How does a small helical protein grip a surface that is part greasy and part charged? The target here is a DUF4468 domain-containing protein from Flavobacterium, and its site mixes aromatic rings and a leucine with acids, bases and loop backbone. A binder has to cover the nonpolar patches while replacing the hydrogen bonds that polar groups otherwise make with water.

Target: MKKYLLFLVFITLNSFAQNHHFKAERKEVFWQMAFKTSETDVPNLIDKNHTKITVNKEDNTGKGASLNCDCKGGGWYFEQSFDLSFSIELSEGKYQVTVYNIIFDGESEDNNNNRLENYVLRLGQNVFHPTEKNLKNLMCLETYFIKLFKTPAAESTEW

Starting binder, 69 residues: SLSFEELEEMFYAFLEQYIARAERNGEDVEEARQDAANKLQFYRSMNEDKRLEFLEEMLEEMEEFFAQQ

Structure prediction before any mutation:
Amino acid sequence: MKKYLLFLVFITLNSFAQNHHFKAERKEVFWQMAFKTSETDVPNLIDKNHTKITVNKEDNTGKGASLNCDCKGGGWYFEQSFDLSFSIELSEGKYQVTVYNIIFDGESEDNNNNRLENYVLRLGQNVFHPTEKNLKNLMCLETYFIKLFKTPAAESTEW
Amino acid sequence: SLSFEELEEMFYAFLEQYIARAERNGEDVEEARQDAANKLQFYRSMNEDKRLEFLEEMLEEMEEFFAQQ
Repeated sequence: MKKYLLFLVFITLNSFAQNHHFKAERKEVFWQMAFKTSETDVPNLIDKNHTKITVNKEDNTGKGASLNCDCKGGGWYFEQSFDLSFSIELSEGKYQVTVYNIIFDGESEDNNNNRLENYVLRLGQNVFHPTEKNLKNLMCLETYFIKLFKTPAAESTEW
Repeated sequence: SLSFEELEEMFYAFLEQYIARAERNGEDVEEARQDAANKLQFYRSMNEDKRLEFLEEMLEEMEEFFAQQ
């Protein structure tokens, strides 16, 4: 069997299976997903979808505060509420959401170190921990983000 | 399996050797120090009953790091 073909299959499977729609650049984690929709005022629909989400409609950015995902049996950090920032990029017939600055409320009052990066990335790298537990935690968080940002008529377009 | 004390000692050694590796390799040592300091501060800020879970999640990374030394 050709080594090149085995190598390509291994890389492809790892790219799809391990991080869902989470990405890391410059040691910062973000989540990014595109949706197709016929709806015409996506930022307003997102703003109305959850009471803890606020959209600035002048620049299509927003924040979520004191959010709780329903991630039973997930990582210990899901026992805490979290804050996030996001942006919405609009184009014809679709929109893309980028979620960043995901910060969990720690048991201490100093939340500066409770960034998602500290839980899910290897030290000093743009590489996620490849453990089954970490992958399940990221999937649960993605499922929650889809609930926050998928408008009623939208369909996910990302693989 | 490793005890909490053994995992914690391994974690401190990992942070120290991470910095030392950057120095040996001619990499940005100050960045490596900041990486290690941030991770240590994060570890120290967490609830003590959660530290064992964190260390267990770190174990695969630490073992891979030491195997490459």

All structures and binding outcomes here are computed predictions, not laboratory measurements. Each round makes a variant of the best design so far, the parent, and compares the two.

## Round 1: Met46

Binder Met46, in the loop between helices 2 and 3, rests against the target's Trp76. Does Met46→Leu help or hurt?

Prediction: Neither. Leucine meets the same ring, and binder Asp35 picks up contact with target Gly124. Either nonpolar side chain seems to serve, and the parent stays.

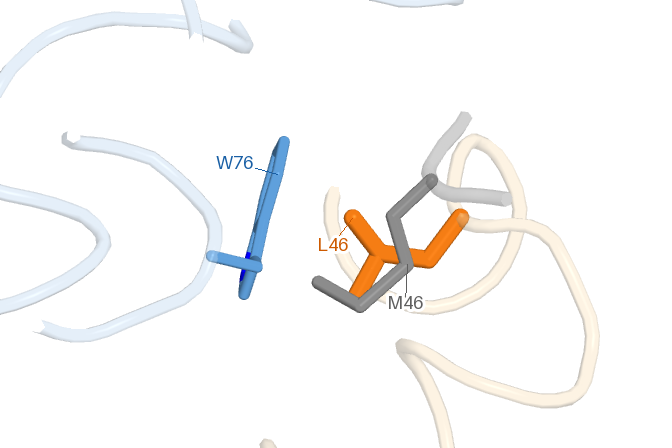
Met46→Leu beside target Trp76, with the old side chain gray, the new one orange and target residues blue. These views use one predicted model apiece and draw its polar contacts as dashes; only those that persist from model to model count as bonds in the text.

## Round 2: Glu57

On binder helix 3, Glu57 only grazes the target's His129 and Lys133. Does Glu57→Asp push affinity up or down?

Prediction: Up. Aspartate settles against Lys133 and forms a salt bridge, probably because the shorter side chain places its charge better. Binder Lys50 also pairs with target Glu107, while binder Gln41 and Met46 lose touch with target Asn113 and Trp76, respectively. Asp57 is carried forward.

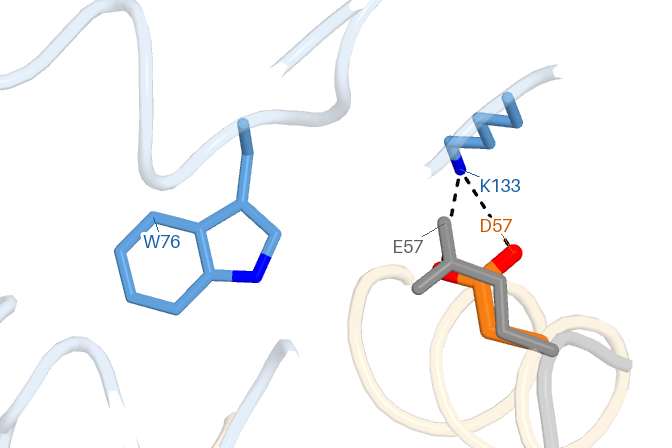
Glu57→Asp with target Trp76 and Lys133.

## Round 3: Tyr18

Tyr18, on binder helix 1, leans on the target's Leu123. Does Tyr18→His make a better binder?

Prediction: No, it's about the same. The smaller ring still reaches Leu123, which may be all this position requires. Tyrosine stays.

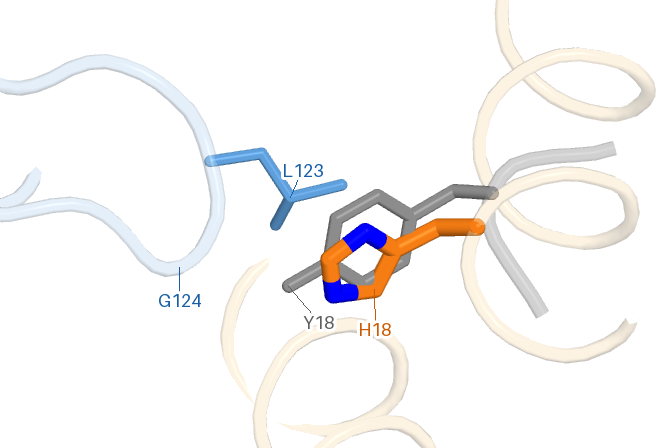
Tyr18→His with target Leu123 and Gly124.

## Round 4: Lys50

Lys50, on binder helix 3, lies against target Trp76 and makes a salt bridge with target Glu107. What is the net effect of Lys50→Phe on binding?

Prediction: No net effect. Phenylalanine keeps the Trp76 contact and binder Met46 regains it, but the salt bridge is gone. Nonpolar packing may offset the lost charge pair. The parent is unchanged.

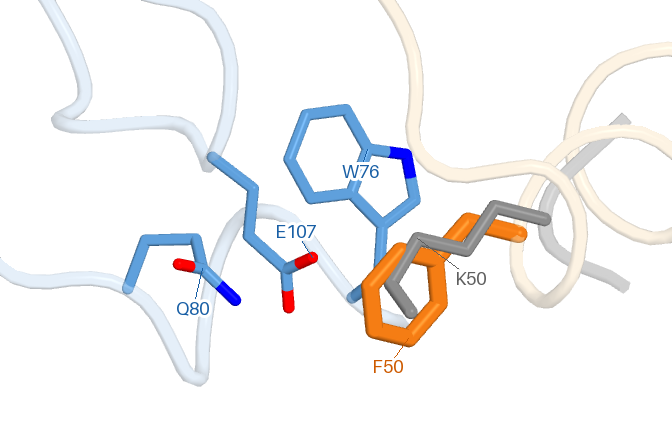
Lys50→Phe with target Trp76, Gln80 and Glu107.

## Round 5: Phe42

Phe42, on binder helix 2, sits against the target's Asn114, Asn118 and Tyr119. Gain, loss or no change from Phe42→Leu?

Prediction: No change. Leucine holds on to Asn118 and Tyr119, suggesting that an aromatic ring is optional. Binder Met46 returns to target Trp76, while binder Asn47 loses a hydrogen bond to target Glu107. The replacement is set aside.

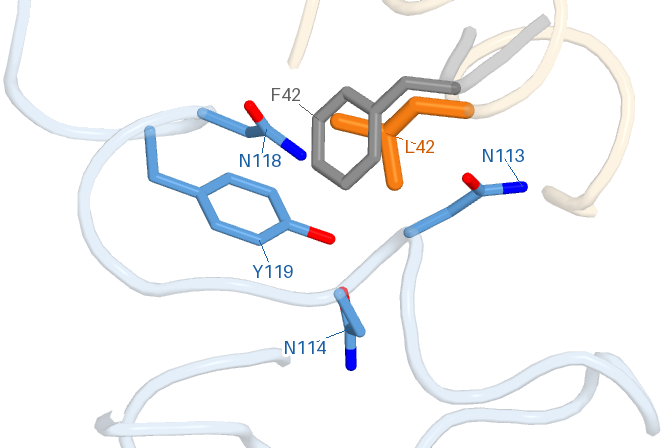
Phe42→Leu with target Asn113, Asn114, Asn118 and Tyr119.

## Round 6: Glu53

Glu53, on binder helix 3, touches target Gly75 and forms a salt bridge with target Lys133. Is Glu53→Phe better, worse or the same as the parent?

Prediction: Worse. The ring finds no lasting contact, and binder Asp57 no longer nestles against Lys133. The likely cost is removing an acid from beside that positive charge with nothing in return. Glutamate stays.

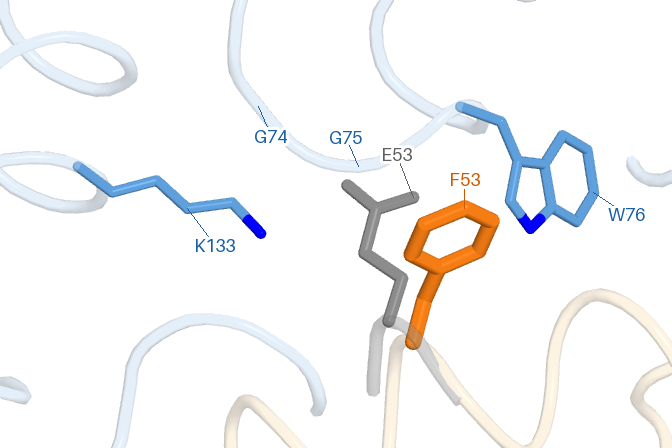
Glu53→Phe with target Gly74, Gly75, Trp76 and Lys133.

## Round 7: Glu61

Glu61, on binder helix 3, fits against the target's Arg122 and His129 and hydrogen-bonds to the backbone of its Leu123. Does Glu61→Asp help or hurt?

Prediction: It hurts badly. Aspartate makes a salt bridge with Arg122 and a hydrogen bond to His129, but misses the Leu123 backbone. Binder Glu60 also loses its salt bridge to Arg122 and its contact with target Pro130. The same charge on a shorter side chain apparently cannot preserve this arrangement, so Glu61 remains.

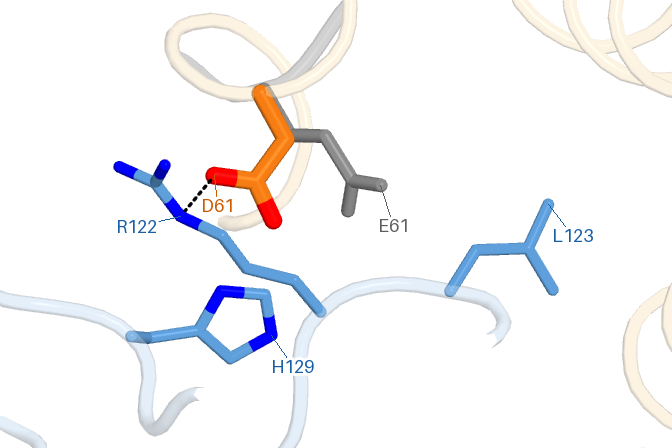
Glu61→Asp with target Arg122, Leu123 and His129.

## Round 8: Tyr18

Binder Tyr18 still rests on target Leu123. Does Tyr18→Arg move affinity up or down?

Prediction: Neither direction, it seems. Arginine keeps the contact and adds a hydrogen bond to the Leu123 backbone, perhaps one worth little more than the bond to water it replaces. The parent stands.

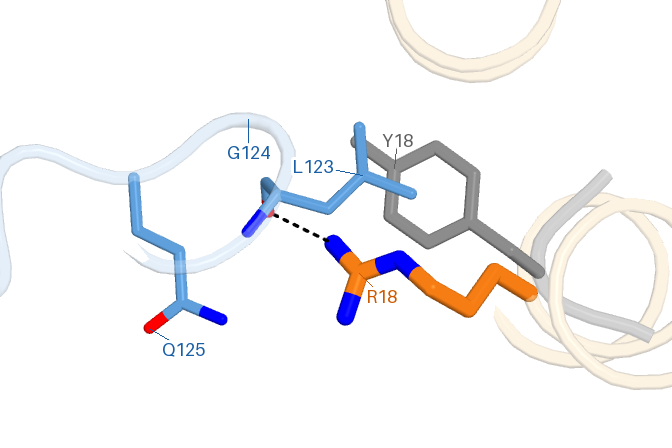
Tyr18→Arg with target Leu123, Gly124 and Gln125.

## Round 9: Glu48

Glu48, on binder helix 3, has no consistent contact with the target. Does reversing its charge with Glu48→Arg make a better binder?

Prediction: No, it's no different. Arginine finds no steady partner either, which probably explains the indifference. Glutamate is kept.

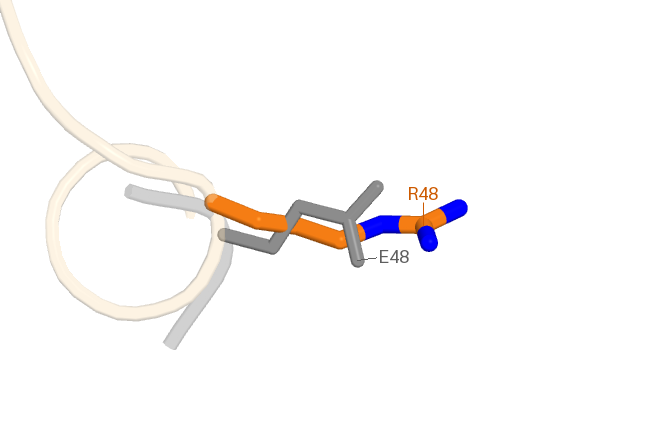
Glu48→Arg, with no target residue near enough to draw.

## Round 10: Glu61

Binder Glu61 touches target Arg122 and His129 and bonds to the target's Leu123 backbone. What is the net effect of Glu61→Lys?

Prediction: A large net loss in binding. Lysine still touches His129, but its hydrogen bond goes to the backbone of target Tyr119 instead. Salt bridges from binder Glu53 to target Lys133 and binder Glu60 to Arg122 both disappear. Losing the Leu123 bond is again a likely cause, perhaps compounded by a positive charge near Arg122. The replacement is dropped.

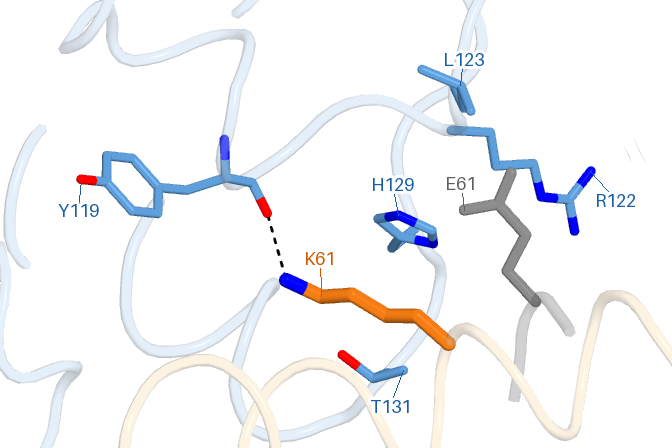
Glu61→Lys with target Tyr119, Arg122, Leu123 and His129.

## Round 11: Asn47

In the binder's loop, Asn47 touches and hydrogen-bonds to target Glu107. Gain, loss or no change from Asn47→Gln?

Prediction: No change. The longer amide keeps the contact without the hydrogen bond, and binder Met46 regains target Trp76. The bond may count for little. Asparagine stays.

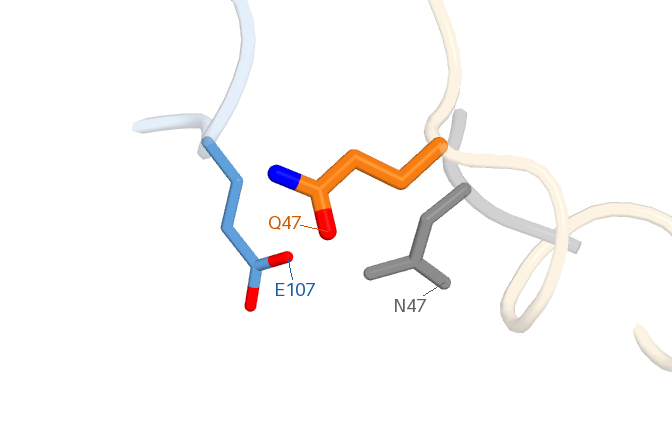
Asn47→Gln with target Glu107.

## Round 12: Glu61

The parent's Glu61 lies against target Arg122 and His129, with its hydrogen bond to the Leu123 backbone. Is Glu61→Arg better, worse or the same?

Prediction: Far worse. Arginine hydrogen-bonds to target His129 and the target's Tyr119 backbone. Like aspartate and lysine, though, it gives up the Leu123 bond and disrupts binder Glu60's salt bridge to Arg122. That shared pattern suggests the position needs both glutamate's charge and its reach, and the parent keeps it.

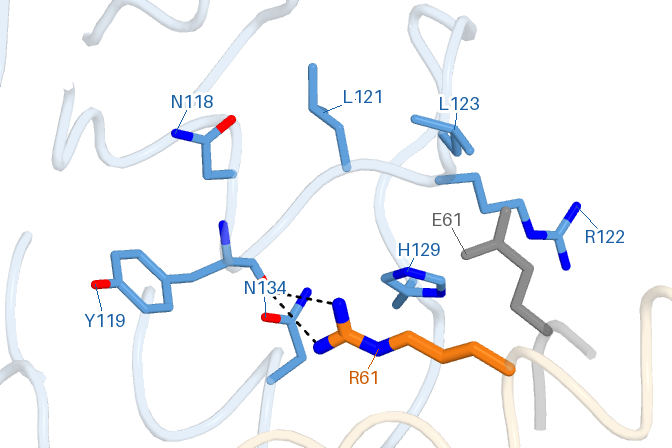
Glu61→Arg with target Tyr119, Arg122, Leu123 and His129.

## Round 13: Met46 and Lys50

Binder Met46 now just brushes target Tyr119, while binder Lys50 touches target Trp76 and pairs with target Glu107. Does combining Met46→Leu with Lys50→His help or hurt?

Prediction: It helps. Leucine contacts Trp76, histidine sits against both Trp76 and Glu107 and hydrogen-bonds to the latter, and binder Asn47's backbone also bonds to Glu107. Histidine plausibly suits a spot between a ring and an acid. Still, it is never tested alone, and leucine's neutral result came on an earlier parent, so the credit belongs to the pair. Both are carried forward.

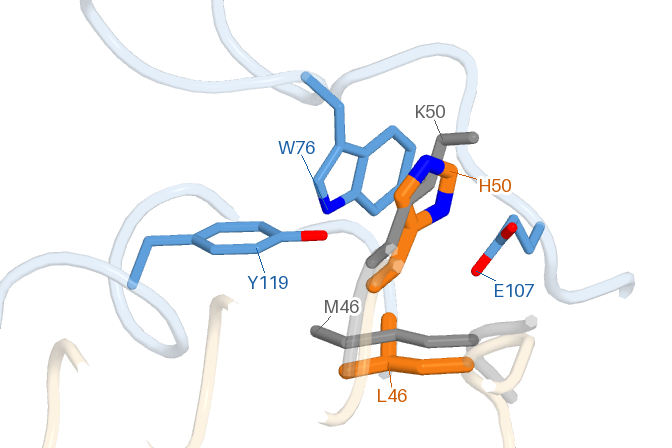
Met46→Leu and Lys50→His with target Trp76, Glu107 and Tyr119.

## Round 14: Asn47

Binder Asn47 now touches target Glu107 and hydrogen-bonds to it through both side chain and backbone. Does Asn47→Tyr send affinity up or down?

Prediction: Neither way. Tyrosine touches Glu107 but makes neither bond, and binder Glu53 gains contact with target Trp76. As with glutamine, the hydrogen bonding here looks dispensable. The parent stays.

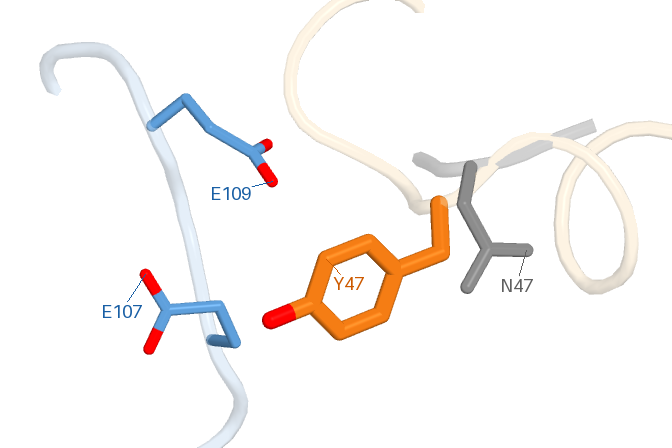
Asn47→Tyr with target Glu107 and Glu109.

## Round 15: Phe42

In this parent, Phe42 presses against the target's Asn113, Asn118 and Tyr119. Does Phe42→Val make a better binder?

Prediction: Yes, it does. Valine keeps the two asparagine contacts, while binder Phe54 now meets Tyr119 and binder Gln41 hydrogen-bonds to Asn113. A smaller side chain may let these neighbors approach. Leucine brought no such gain, though it is larger than valine and had a different parent. Val42 is carried forward.

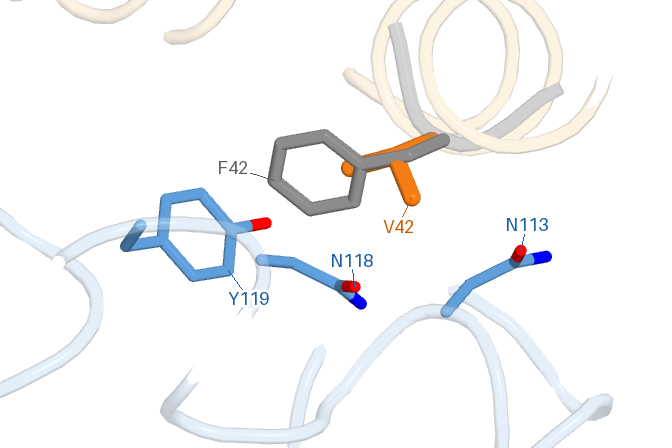
Phe42→Val with target Asn113, Asn118 and Tyr119.

## Round 16: Tyr18

Binder Tyr18 remains against target Leu123. What is the net effect of removing its hydroxyl with Tyr18→Phe?

Prediction: No net effect. The ring still covers Leu123, so the hydroxyl appears unimportant. Tyrosine is retained.

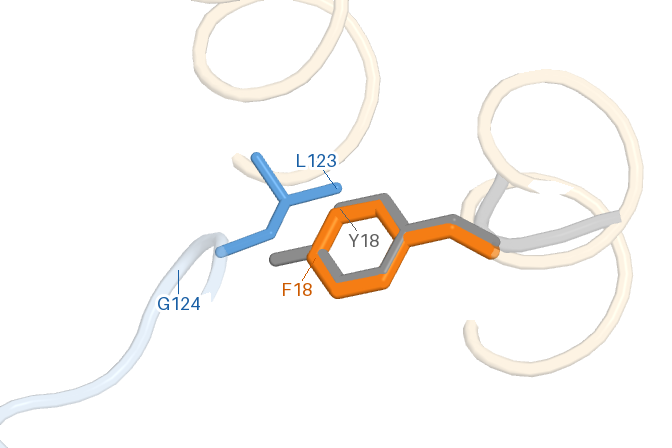
Tyr18→Phe with target Leu123 and Gly124.

## What this target wants

The best design comes from round 15 and carries Phe42→Val, Met46→Leu, Lys50→His and Glu57→Asp. It is predicted to bind far better than the start, with a confidently modelled interface.

Final binder: SLSFEELEEMFYAFLEQYIARAERNGEDVEEARQDAANKLQVYRSLNEDHRLEFLEDMLEEMEEFFAQQ

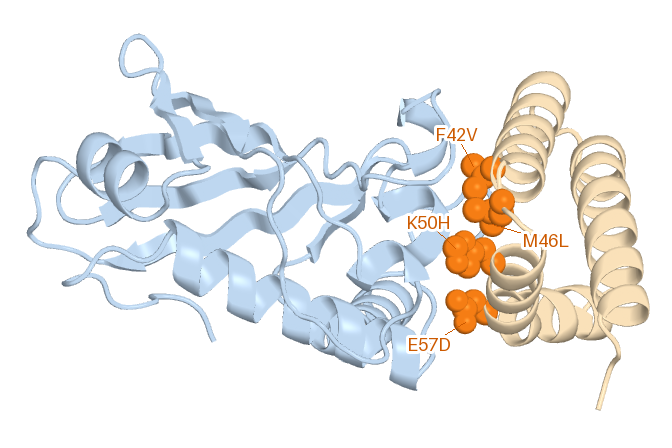
The final complex, with the target pale blue, the binder pale orange and side chains that differ from the start as orange spheres.

The predictions favor acids along binder helix 3, each matched in length to its partner. Glutamate at 61 reaches the target's Leu123 backbone, while aspartate at 57 and glutamate at 53 share target Lys133. Binder Glu60 and Glu64 pair with target Arg122, and binder Glu31 and Asp35 with target Lys27, though no round tests those four.

They also favor Leu46 and His50 together against target Trp76, with the histidine bonding to target Glu107, and a compact valine at 42 beside target Asn113 and Asn118. Binder Phe14, Tyr18 and Lys39 cover target Leu123, and position 18 accepts histidine, arginine or phenylalanine equally well. Positions 47 and 48 also tolerate the replacements tried.

What the predictions warn against is trading the acid at 53 for a greasy ring and, above all, shortening Glu61 or reversing its charge, even when the replacement makes new hydrogen bonds of its own.